Designing a nanobody against a Caerostris BTB domain-containing protein

The target is a BTB domain-containing protein from Caerostris, possibly just one domain of it: MKEDIWRRRGNCWTIGERFELDRQMGLLTDVVFVVGKDGSTSNFKAHKVILASGSPVFEKMFCGTPRDDTNLFRIPDVTSMGFKSVLDSLYDQEVSLSDLKNAFETYVAANKYEVARLMMQAELYVSREVTRDTALKILVIAAKLKMRNVIKRCTSVIEDNADYILASDNFITMPWKIVKRIMKMKLKASQMQVLYAAARWRNINGTC

The starting nanobody, numbered sequentially rather than by an antibody scheme, is: EVQLVESGGGLVQAGGSLRLSCVASGISFRTRAMAWYRQPPGNERDWVATILGKRVDYADSVKGRFTVSRDNAKNTLYLQMNSLEPEDTATYYCWDYRSKIWGQGTLVTVSS

Computed backbone of the complex, before any changes:
């Protein structure tokens, strides 16, 4: 039974699919990652050669360090879901981005491991989700993550819909840094609308 | 914890059809490699089919008669069995490659 499964991995499947089956079985894996933020961790087994071939960061991690305990790595600064997306991408598996949270987590992990194709996929997903109703919330996160193309998209949407956005409940919840950024934009709104929005924000949030 | 539950087995006449289901819990179904196996009475388990992503590979004895599919939203793996023969009589199991967990099986009996 197990031998039949092992021997059939090479039939009609691509090389990426065969290595992915090996990863799922733990066959010939040579590295383990303990991944997660805030105490919630997951373990991932993988093949160093696959990861290094697709990521300069993994290449340096596996080839550039002295060899002692180099088969177990703790990764506390990305989520398990984001890291899983990086591994799936490097194994040529489809990465499905189901919502904005998943897309941002994927971007963070992809950026850390310099997986450019996955970074672009995550940025594209986020950019497609920018509407006049989501632009402010997306801008807060995109500015923190320095997602330049997403920031540009959010700015365009905010400028073109300034009268709607400045009057929204979401505007008064924005941090000062974002409000300051918005006030420097070429807003398609009257000077009185802009002043009223700023006053409204100050009234709810007080001093800095 | 991974748990697999098969259903849809029963008694069917030769030439008939059945659709088996395997409902999975405790796994991320979308990317999972899964398989169907069957155990004829008094024999060892035989491989039927394996699915990974959109790729399915079948045993020669079932090609063209059996089709594997899955519904990722329902965490369910399906086996559509057509043109059933008495030799297809077996307990059918689903298998998860990563956890190496079997379901409890569902009995298919094909009468003459």

Every structure and binding outcome here is a computed prediction, not a measurement.

Should changing the binder's tyrosine 97 to aspartate be a priority? No, predicted binding falls sharply. Tyr97, in CDR3, rests against the target's Leu21 and Met25, whereas the aspartate variant cannot be placed on the target with confidence. A short, charged side chain is probably a poor substitute for an aromatic ring on this hydrophobic patch.

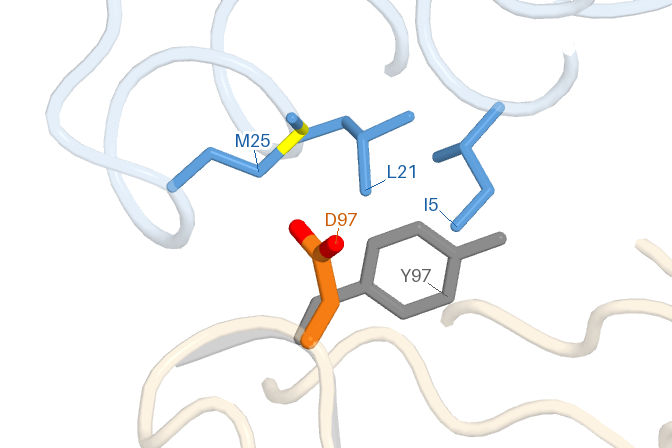
Tyrosine 97 to aspartate, overlaid on the earlier pose near Ile5, Leu21 and Met25, with the old side chain gray, the new one orange and target residues blue. In every panel, a dashed line is a polar contact in that particular model; the description keeps to bonds found in a majority of the models.

What does changing glycine 53 to arginine do to the modelled strength of the complex? It strengthens it. Gly53, in CDR2, has no lasting contact, but arginine reaches the target's Gln93 and Glu94 and hydrogen bonds to the Glu94 backbone. This new grip appears to outweigh a lost contact between binder Arg30 and target Ser96. The variant becomes the running best.

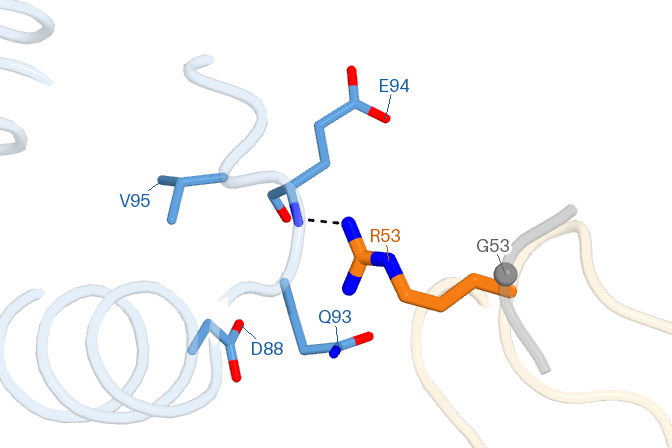
Glycine 53 to arginine, with the target's Asp88, Gln93, Glu94 and Val95.

True or false: changing arginine 32 to lysine boosts predicted affinity. False, it drops steeply. Either side chain at this CDR1 position only grazes the target's Gln24, so the local contacts do not explain the loss. Elsewhere, binder Arg53 gives up its backbone hydrogen bond to target Glu94, pairs with Glu20 and nears the positive Arg23, suggesting an indirect rearrangement.

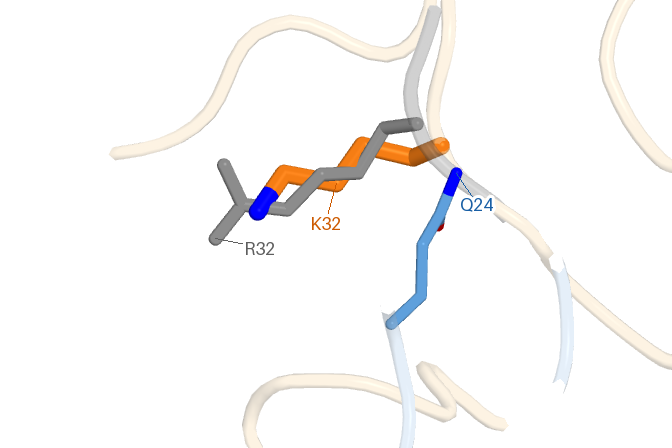
Arginine 32 to lysine, with the target's Gln24.

Does the tyrosine 97 to arginine variant retain less predicted affinity than the running best? Yes, far less. In place of the ring's contacts with target Leu21 and Met25, there is again no reliable bound arrangement. Since both a negative and a positive replacement fare badly, the likely requirement is an uncharged surface to cover those residues.

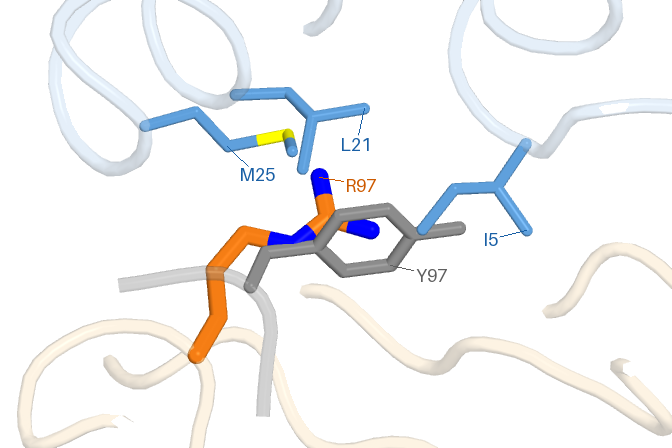
Tyrosine 97 to arginine, with the target's Ile5, Leu21 and Met25.

Is aspartate 57 to tyrosine a replacement to prioritize? No, computed binding is much weaker. In the running best, Asp57 of CDR2 touches the target's Arg9, Gly10 and Trp13 and hydrogen bonds to the backbone of Arg9 and Gly10. Tyrosine instead lies against Cys12 and Trp13, bonding to their backbone and to Glu17. Binder Arg55 loses its own packing against Cys12 and Trp13, so the ring may be crowding out a useful neighbor.

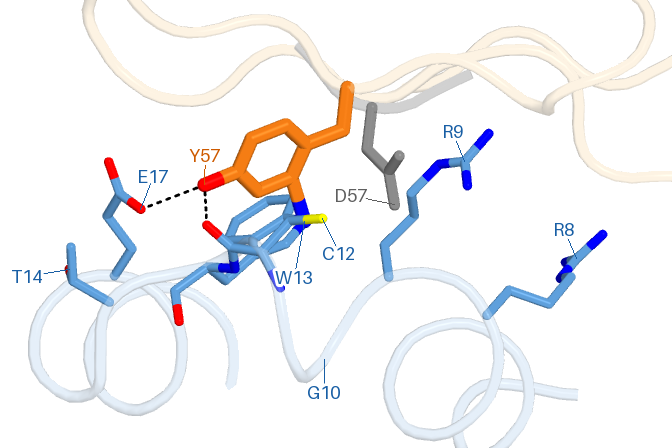
Aspartate 57 to tyrosine, with target residues including Arg9, Gly10, Cys12, Trp13 and Glu17.

How does arginine 53 to lysine affect the predicted strength of the complex? It weakens it. Arginine contacts the target's Gln93 and Glu94 and bonds to the Glu94 backbone, while lysine merely brushes Gln93. Positive charge alone seems insufficient, and arginine's longer reach and broad, hydrogen-bonding tip may be what counts.

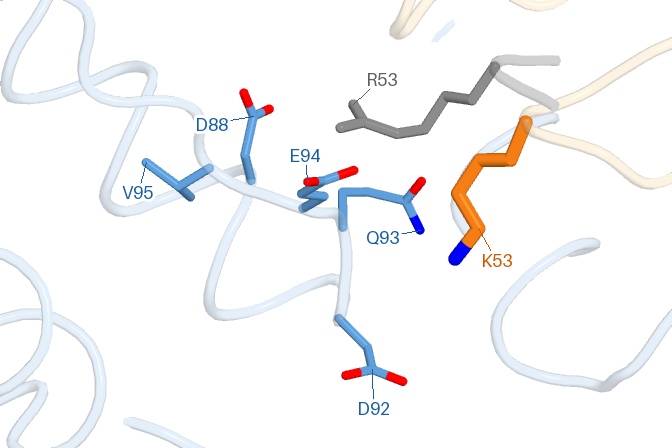
Arginine 53 to lysine, with target residues including Asp88, Gln93 and Glu94.

True or false: arginine 32 to serine, together with arginine 98 to lysine, raises modelled affinity. False, it stays about level, and neither replacement is kept. Ser32 skims the target's Gln24 just as arginine does. In CDR3, Lys98 keeps the contact with Gln24 without Arg98's close approach to the like-charged target Arg23, while binder Arg55 loses touch with target Cys12. The effects could offset each other, but in this pairing at least, position 32 can do without arginine.

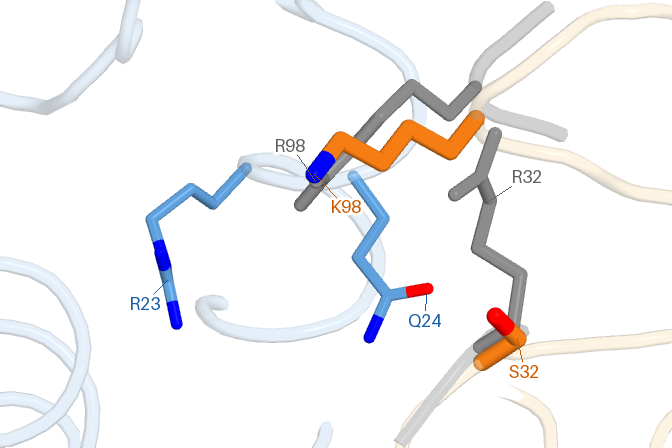
Arginine 98 to lysine and arginine 32 to serine, with the target's Arg23 and Gln24.

Is the arginine 53 to glutamate variant expected to hold less affinity than the running best? Yes, much less. Arginine engages the target's Gln93 and Glu94, but with glutamate no dependable binding geometry emerges. A negative charge near the target's Glu94 and Asp88 is plausibly repelled.

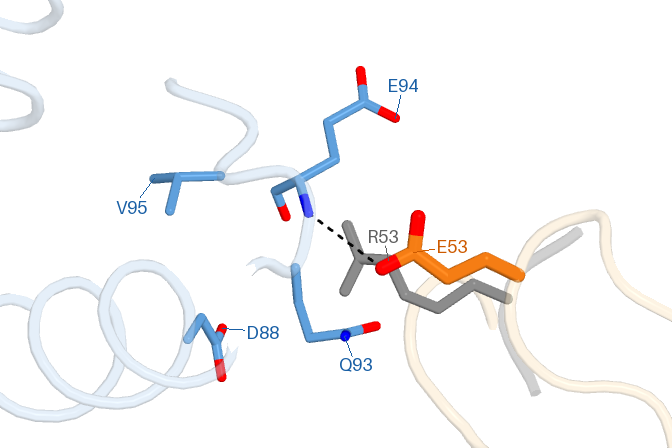
Arginine 53 to glutamate, with the target's Asp88, Gln93, Glu94 and Val95.

Should aspartate 57 to glutamate be high on the list to make? Yes, predicted binding rises. The side chain, one carbon longer, leaves the target's Arg9 and Gly10 to settle against Ile5, Arg8 and Trp13, with a hydrogen bond to Trp13. The binder's framework also gains contacts: Glu44 forms a salt bridge with target Lys2, Trp47 meets Glu3, and Asp60 makes a backbone hydrogen bond to Glu3. The extra length seems to let the target's N-terminal stretch sit more snugly. This variant is the new running best.

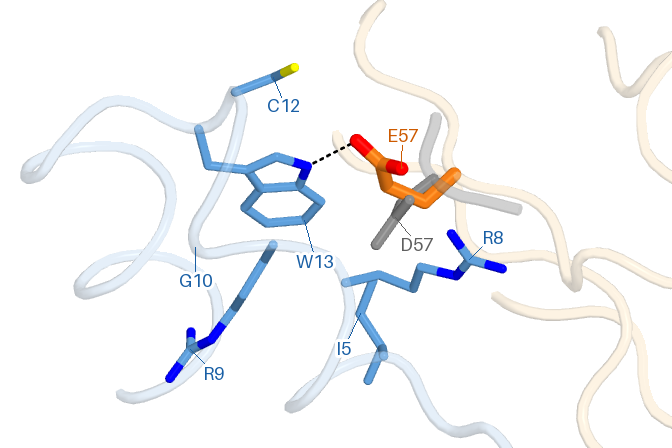
Aspartate 57 to glutamate, with target residues including Ile5, Arg8, Arg9, Gly10 and Trp13.

What do tyrosine 58 to lysine and arginine 98 to glutamine together do to the computed strength of the complex? They strengthen it, and both enter the running best. Position 58, in CDR2, has only a glancing contact with the target's Arg8 before and after. Gln98 stays against target Gln24 while removing a positive charge beside Arg23. Relieved repulsion is a possible reason, but this trial cannot divide the credit between the replacements.

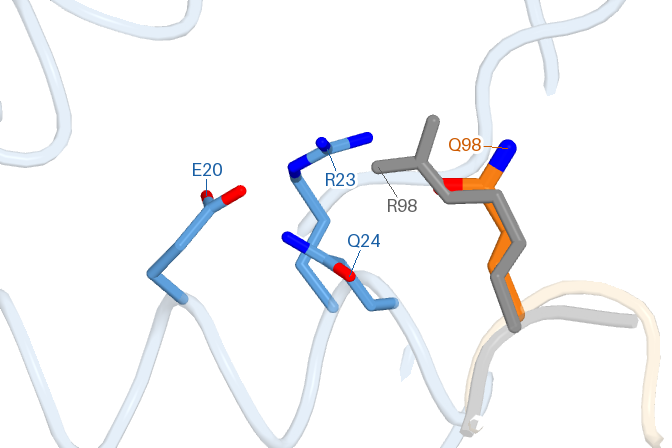
Arginine 98 to glutamine, with the target's Glu20, Arg23 and Gln24.

True or false: glutamate 57 to tryptophan, combined with glutamine 98 to serine, lifts predicted affinity. False, it falls a long way. Trp57 lies against the target's Arg9, Cys12 and Trp13, giving up Ile5, Arg8 and the hydrogen bond to Trp13, and the framework contacts gained with Glu57 vanish. Ser98 goes from simply touching target Gln24 to hydrogen bonding with it. The earlier tyrosine result casts suspicion on the bulky ring at 57, though neither replacement is tested alone.

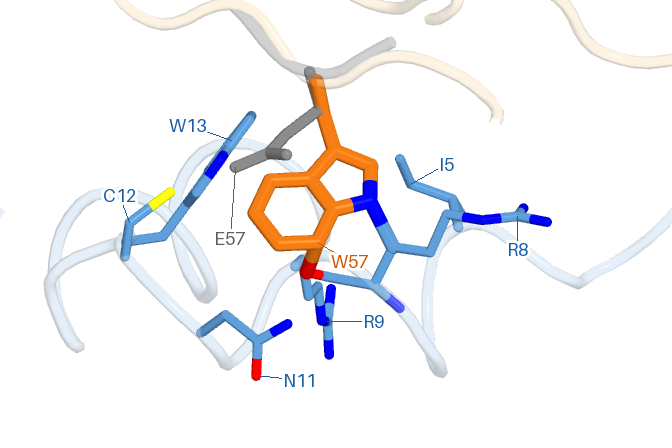
Glutamate 57 to tryptophan, with target residues including Ile5, Arg8, Arg9, Cys12 and Trp13.

Does the arginine 53 to methionine variant keep less modelled affinity than the running best? Yes, it keeps less. By now Arg53, although near the target's positive Lys84, forms a salt bridge with Asp88 and hydrogen bonds to Gln93 and the Glu94 backbone. Methionine only leans on Glu94, and the framework contacts gained with Glu57 are lost too. A long side chain without a polar tip apparently cannot do this job.

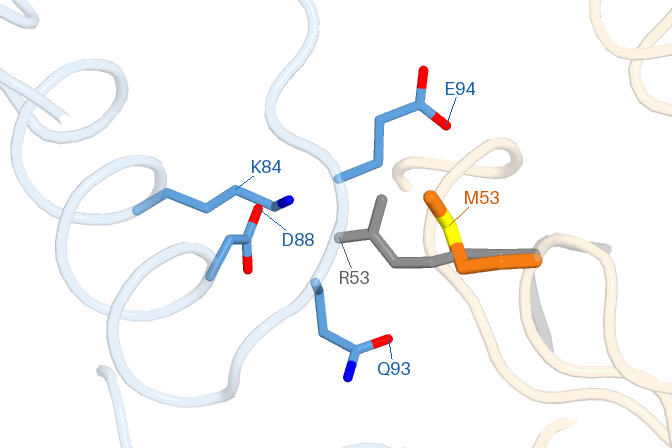
Arginine 53 to methionine, with the target's Lys84, Asp88, Gln93 and Glu94.

Does leucine 52 to threonine, paired with glutamate 57 to aspartate, deserve priority? No, expected binding declines sharply. Leu52, in CDR2, spans the target's Trp13, Glu17 and Glu20, while threonine reaches only Trp13. Asp57 hardly meets target Arg8 and Trp13, where glutamate fits closely. Binder Arg53 and Asp60 also lose their hydrogen bonds to target Gln93 and Glu3, respectively. Both shorter side chains probably contribute, although threonine's share is not isolated.

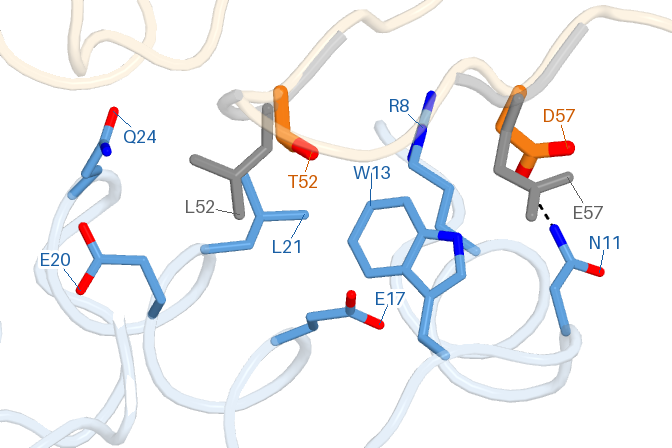
Glutamate 57 to aspartate and leucine 52 to threonine, with target residues including Arg8, Trp13, Glu17 and Glu20.

What does phenylalanine 29 to leucine do to the predicted strength of the complex? Nothing notable, so the running best stands. Neither residue at this CDR1 position keeps in contact with the target. Binder Leu52 slips away from target Glu17, and binder Arg53 loses its hydrogen bond to Gln93, at no evident cost.

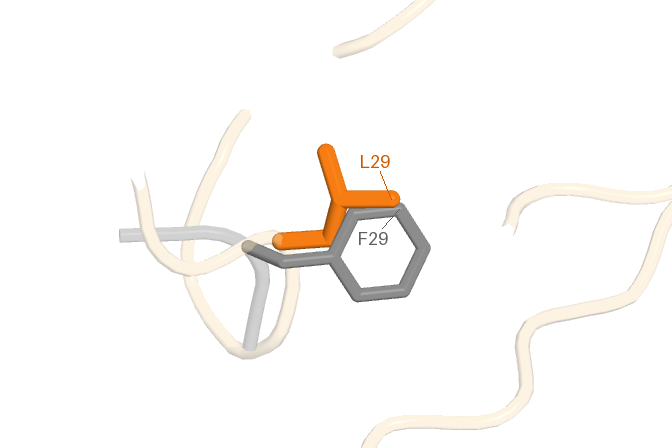
Phenylalanine 29 to leucine, with no target residue near enough to draw.

True or false: serine 28 to asparagine improves computed affinity. False, it is essentially unchanged, and serine stays. Ser28, in CDR1, has no persistent contact, whereas asparagine touches the target's Lys84. An added contact at the rim need not bring a benefit.

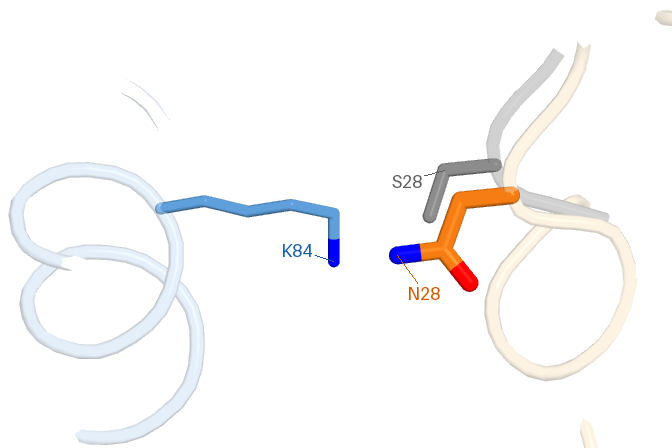
Serine 28 to asparagine, with the target's Lys84.

With arginine 53 to methionine and lysine 58 to serine, does the binder retain less predicted affinity than the running best? Yes, it retains less. Met53 only brushes the target's Gln93 and Glu94, forfeiting arginine's salt bridge to Asp88 and its hydrogen bonds. Ser58 lacks even lysine's faint contact with target Arg8. Methionine alone also lowers predicted binding, so it could account for the decline.

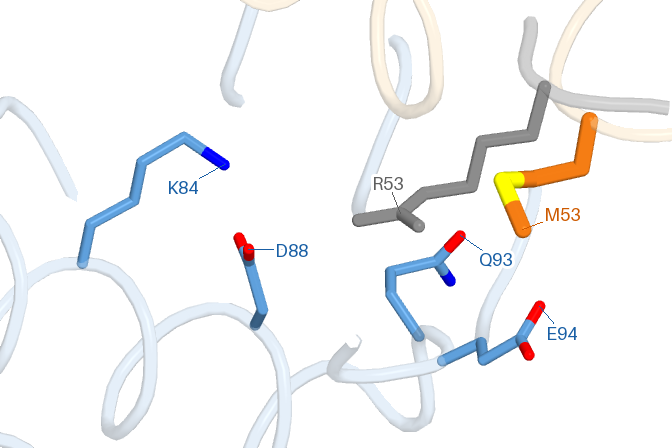
Arginine 53 to methionine, with the target's Lys84, Asp88, Gln93 and Glu94.

The best design overall carries glycine 53 to arginine, aspartate 57 to glutamate, tyrosine 58 to lysine and arginine 98 to glutamine. It is predicted to bind far better than the starting nanobody, with moderate confidence in the modelled interface. Its sequence is: EVQLVESGGGLVQAGGSLRLSCVASGISFRTRAMAWYRQPPGNERDWVATILRKRVEKADSVKGRFTVSRDNAKNTLYLQMNSLEPEDTATYYCWDYQSKIWGQGTLVTVSS

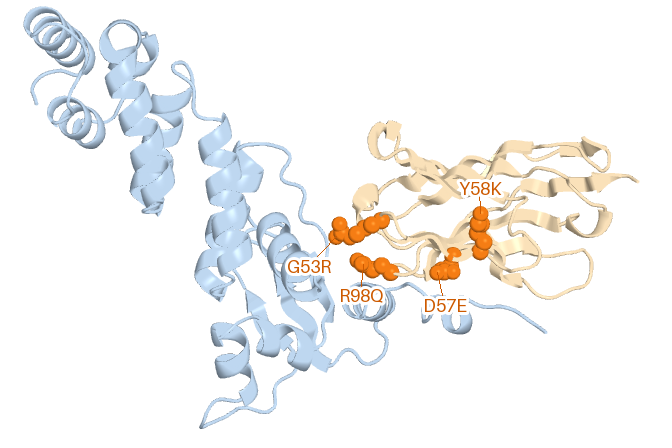
The final complex, with the target pale blue, the binder pale orange and side chains that differ from the start as orange spheres.

The predictions favor a binder with tyrosine at 97 to cover the target's Leu21 and Met25, and arginine at 53 to engage Asp88, Gln93 and Glu94. Around the target's Trp13, they favor glutamate at 57, flanked by the binder's Leu52 and Arg55, which pairs with target Glu17. Neutral glutamine at 98 suits the area near the target's Arg23 and Gln24, though it is supported only alongside Lys58. The model also relies on positions left untested: binder Thr31 and Ala33 hydrogen bond to target Gln24, and framework Glu44, Arg45, Trp47 and Asp60 hold the target's N-terminal stretch.

The predictions argue against a charge at 97, against lysine, methionine and especially glutamate at 53, against large rings at 57 or shortening 52 and 57 together, and, for unclear reasons, against lysine at 32. The replacements tried at 28 and 29 make little predicted difference.